# Fitting a helical minibinder to RaiA

A surface that is greasy in one region and charged in the next asks two things of a binder: it must cover the nonpolar side chains, and it must offer partners to the charges it shields from water. This site on the ribosome-associated translation inhibitor RaiA, from Bacteroidota, poses both problems. Its helices expose phenylalanines and isoleucines, while its strands mix aromatic rings with acidic and basic groups. All structures and binding effects here are computed predictions, not laboratory measurements.

Target sequence: MRLRIICDSELILQEFFKFNNTIKNIFMKYTDNISGIKINIEAVDISIGDDVRDTIGKVITRLSRFYDRIEWADIYLEDKKDKSTKQKQVSIRLGIPGNDPFASDYGDDFHALLTSVEDKLQKQLERR

Starting binder: MKELLKFAREFQRDFIKLLKKMKKIRKKLNRNMGKIPRKEYRAFSKSMEEVIEIIIEIDEKLFELLEEALKEEEEAAQ

The binder has 78 residues, arranged as two helices joined by a loop. Each trial alters the current lead, initially the starting binder, and is judged against it.

## The strand face and the helical patch

Trial 1, R38K, is predicted to impair binding. The binder's R38 lies against target W72 and R93 and forms a salt bridge with target D74. Lysine keeps the charge but lacks arginine's broad, flat end, which may matter beside a tryptophan. The variant cannot be placed reliably on the target, so this remains an inference.

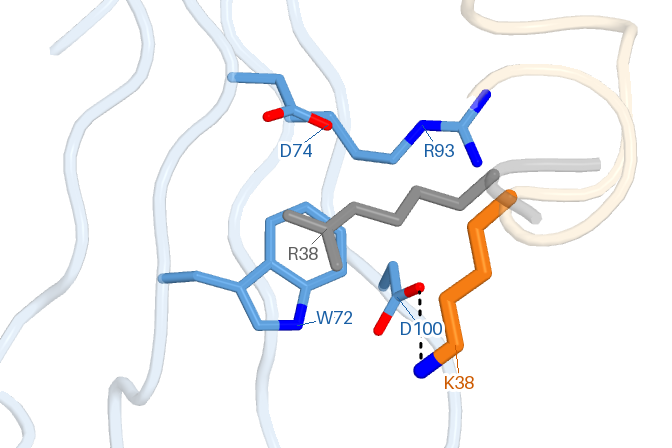
R38K with target W72, D74 and R93; close-ups show the old side chain in gray, the new one in orange and target residues in blue. In every panel, a dashed line is a polar contact in that particular model; the text counts only contacts that most of the models share.

In trial 2, M33E + L66Y is also predicted to impair binding. Binder M33 rests on target R93 and F102, and binder L66 on target I12 and F16. One change puts a charge into a nonpolar contact and the other adds bulk, but without a trustworthy model of the complex, neither can be singled out.

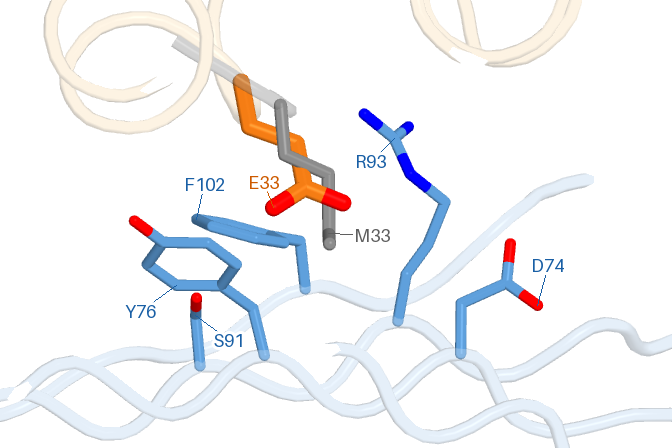
M33E among target D74, Y76, S91, R93 and F102.

Trial 3, Q12K + E74W, leaves predicted binding about the same. Lysine retains the glutamine's contacts with target F16 and F19 and also reaches E15, while tryptophan gives up a salt bridge to target R2. The effects may cancel or may both be small, and the pair is not kept.

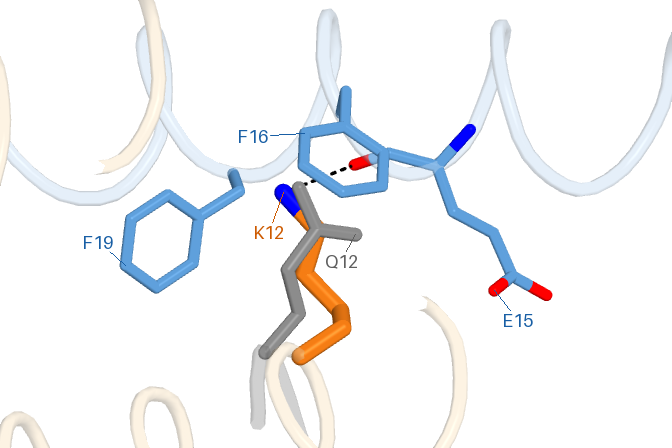
Q12K beside target E15, F16 and F19.

E73S, in trial 4, makes no appreciable difference to predicted binding. The glutamate only grazes target I5 and the serine has no lasting partner, so little seems to be at stake. The starting binder remains the current lead.

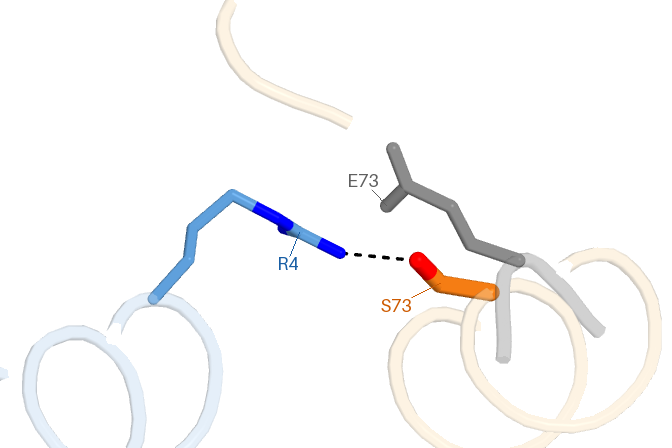
E73S near target R4, with the old binder overlaid on the new pose.

## Around the binder's turn

Trial 5, G34D, is predicted to improve binding. Glycine, at the end of the first helix, only brushes target R93 and F102, whereas aspartate settles against F102. Binder M33 also gains contact with target D74, and binder R42 pairs with target E42. A side chain here may fill unused space, and a negative one plausibly suits the nearby target arginine. This variant becomes the current lead.

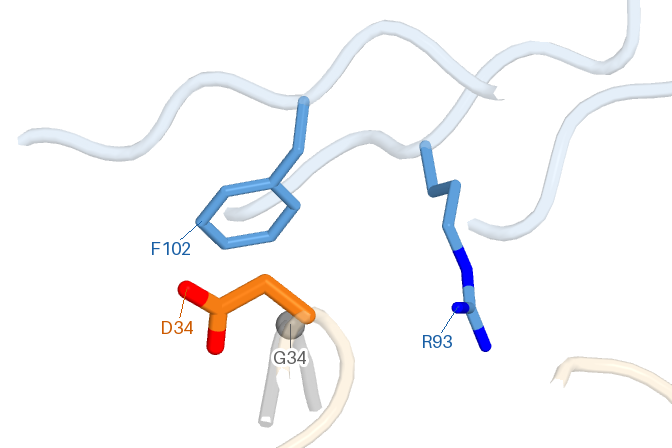
G34D next to target R93 and F102.

Trial 6 adds Y41L, which is predicted to improve binding further. Early in the second helix, the tyrosine skims target E42, D74 and R93, while leucine sits against target Y76. The smaller, nonpolar side chain probably fits this spot better. Contacts also rearrange along the first helix: binder R9 gains a salt bridge to target E15, and binder R26 leaves target F27. The current lead now carries G34D + Y41L.

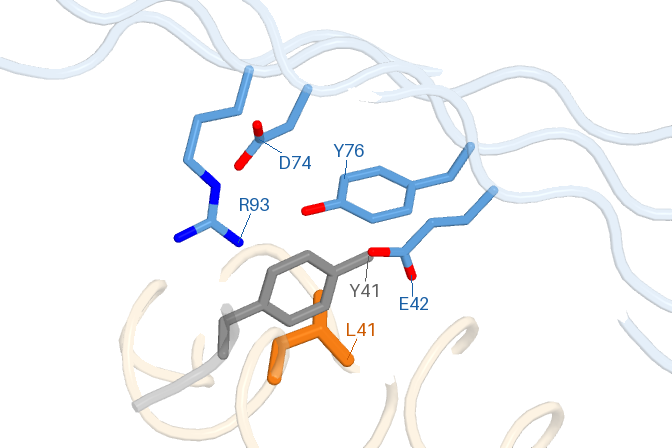
Y41L with target E42, D74, Y76 and R93.

K46D, in trial 7, is predicted to impair binding severely. The lysine has no steady partner, and the aspartate forms a salt bridge with target K29, so the local contacts do not explain the result. Farther off, binder R26 loses target V44, and binder K27 loses its packing against target D45 and its hydrogen bond to the backbone of target D79. An attractive new pair has to be weighed against the whole interface.

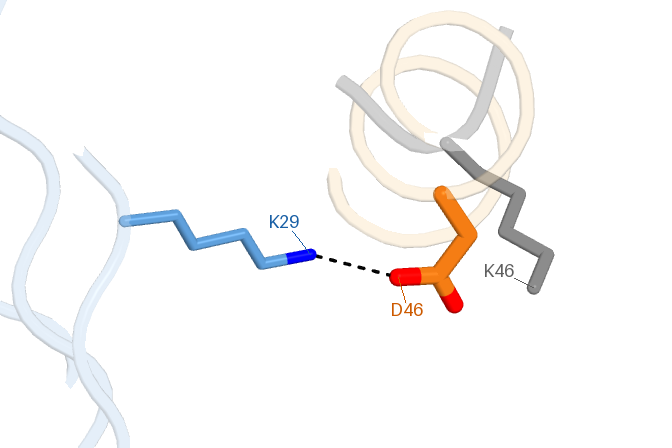
K46D and target K29.

Trial 8, R42F, is likewise predicted to impair binding greatly. The arginine forms a salt bridge with target D74, although it lies near the like charge of target K29. Phenylalanine still touches D74 but cannot balance its charge, and binder R26 and K27 again lose contacts. The salt bridge appears to be worth more than relief from the repulsion.

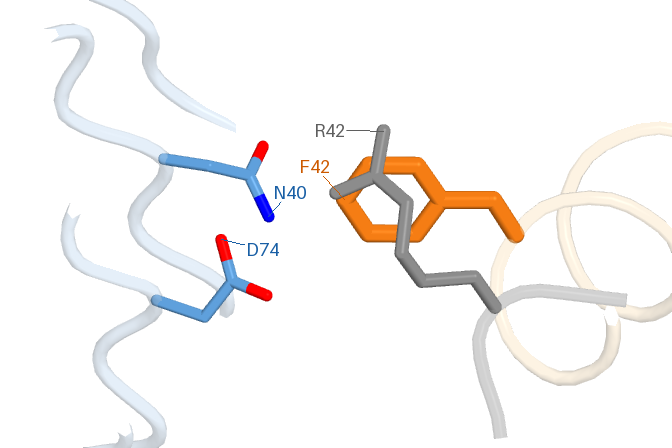
R42F beside target N40 and D74.

## Along the target's helices

In trial 9, L5Y has essentially no effect on predicted binding. Both side chains lean on target I12, so the ring seems to offer nothing beyond what leucine supplies. The change is set aside.

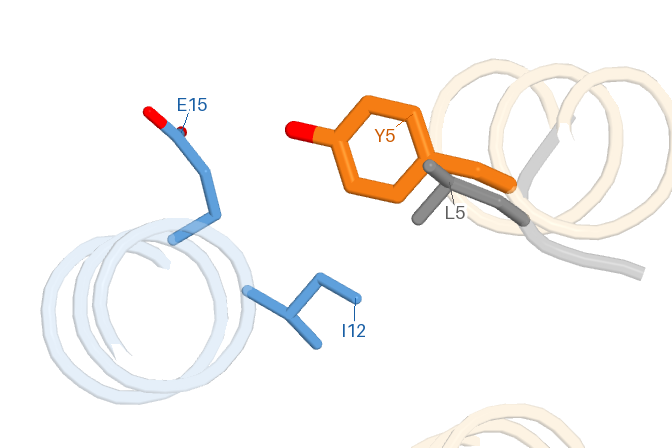
L5Y near target I12 and E15.

Trial 10, L19Y + R42L, is predicted to impair binding sharply. Tyrosine keeps the leucine's contacts with target I23 and I26, but binder position 42 loses its bridge to target D74, and the whole binder shifts. This agrees with trial 8 in suggesting that the arginine matters, though the larger residue at binder position 19 may contribute.

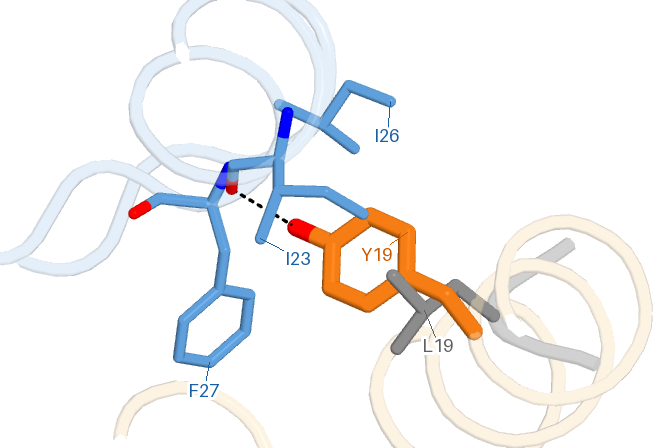
L19Y with target I23, I26 and F27.

Trial 11, F15S + I56L, is predicted to improve binding. In the current lead, binder F15 has no consistent target contact, and binder I56 only just reaches target N20 and I23. Afterward, serine meets target F19 and leucine rests against I23. Removing a bulky ring and moving a side-chain branch outward may help the helices seat, but the two contributions cannot be separated. Both changes join G34D + Y41L in the current lead.

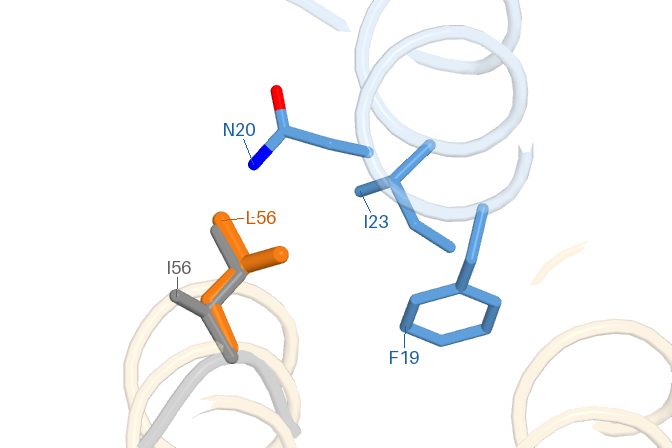
I56L among target F19, N20 and I23.

With Q12L, trial 12 is predicted to impair binding. Glutamine touches target F19, and leucine extends this to E15 and F16, while binder I52 and F63 lose contact with target I23 and I12, respectively. Lysine reaches the same residues as leucine in trial 3 without a net cost, albeit alongside another change. A polar tip may therefore suit this position beside the target's glutamate.

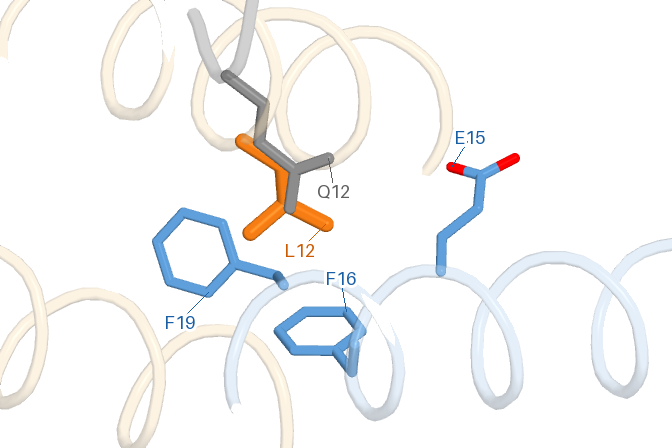
Q12L beside target E15, F16 and F19.

## The binder's loop and second helix

The pair M48S + E74H, in trial 13, is predicted to impair binding. Serine gives up the methionine's contact with target F27, while histidine meets target R2 in place of a faint contact with I5. Binder K27 and N30 also let go of target E78. Uncovering F27 is a plausible cause, although no trial isolates it.

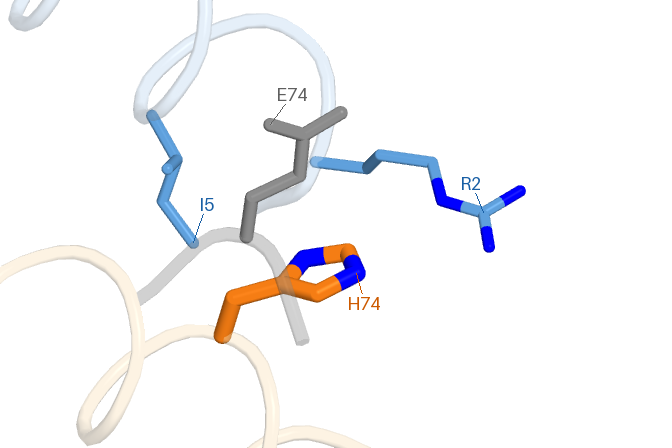
E74H near target R2 and I5.

Trial 14, I36T + F63L, leaves predicted binding roughly unchanged. In the loop, a glancing contact with target R93 becomes a backbone hydrogen bond. Leucine keeps the phenylalanine's contacts with target L13 and F16 but falls short of I12. Gain and loss may offset each other, and neither change is carried forward.

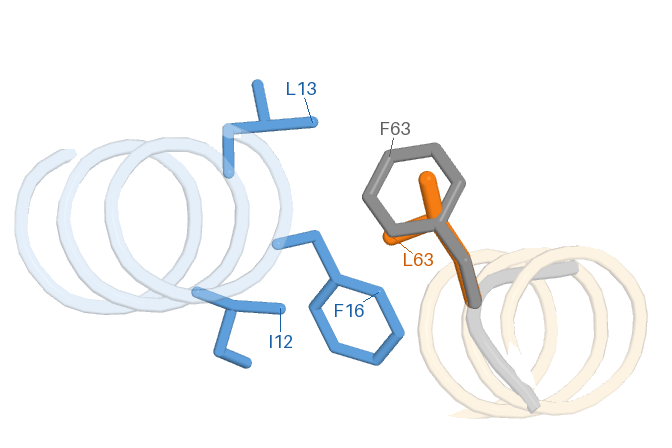
F63L with target I12, L13 and F16.

In trial 15, S45H + D59L is predicted to impair binding by a wide margin. Histidine trades the serine's hydrogen bond to target E42 for contact with target Y76. Leucine, like the aspartate, lies against target F16 and F19, and it adds N20. The lost hydrogen bond, the added bulk or the removed charge could each be responsible.

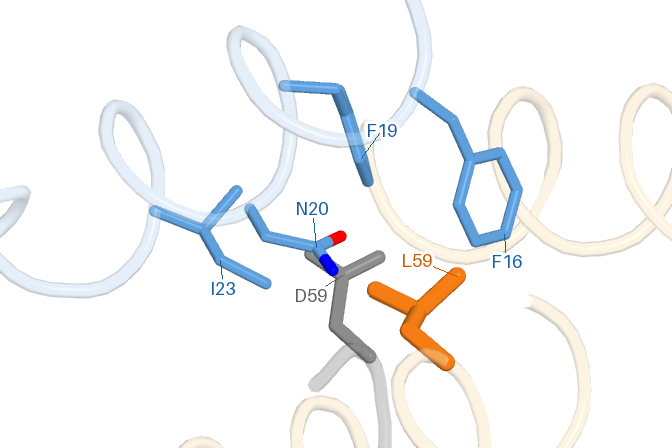
D59L among target F16, F19, N20 and I23.

L62M, in trial 16, is predicted to neither improve nor impair binding noticeably. Leucine and methionine both touch target F16, which apparently accepts either nonpolar chain. The current lead keeps its leucine.

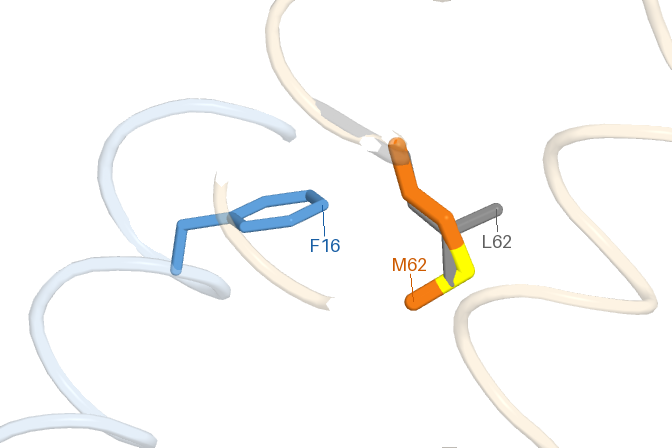
L62M beside target F16.

## The whole interface

The best design overall carries F15S + G34D + Y41L + I56L, a combination predicted to improve binding greatly over the start.

Final binder: MKELLKFAREFQRDSIKLLKKMKKIRKKLNRNMDKIPRKELRAFSKSMEEVIEIILEIDEKLFELLEEALKEEEEAAQ

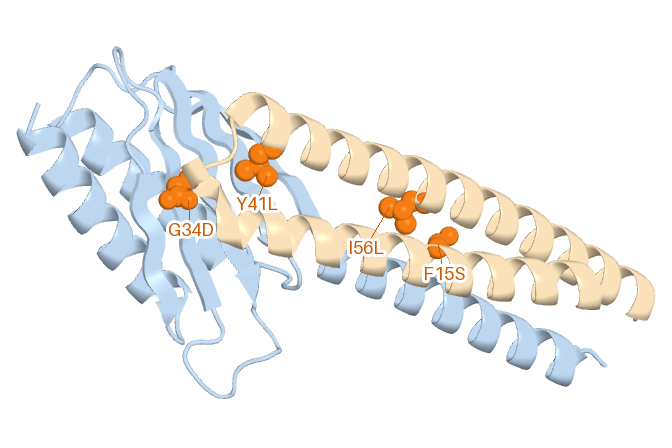
The final complex, with the target in pale blue, the binder in pale orange and side chains that differ from the start as orange spheres.

Across the target's greasy patch, from I12 through F16, F19 and I23 to F27, the predictions favor nonpolar cover from binder L19, M48, I52, L56, L62 and F63. They do not reward hydrophobicity everywhere: glutamine fares better than leucine at binder position 12, and the best design has a small serine at 15 and retains aspartate at 59.

Over the strands, they favor binder M33 and D34 against target F102, and a compact leucine at binder position 41 against target Y76. The target's acidic groups call for polar partners: binder R38 and R42 for D74, binder R26 and S45 for E42, and binder K23 and K27 for D45. The predictions argue against replacing the arginine at binder position 38 or 42, placing aspartate at 46, or accepting a new local contact at the expense of this wider network.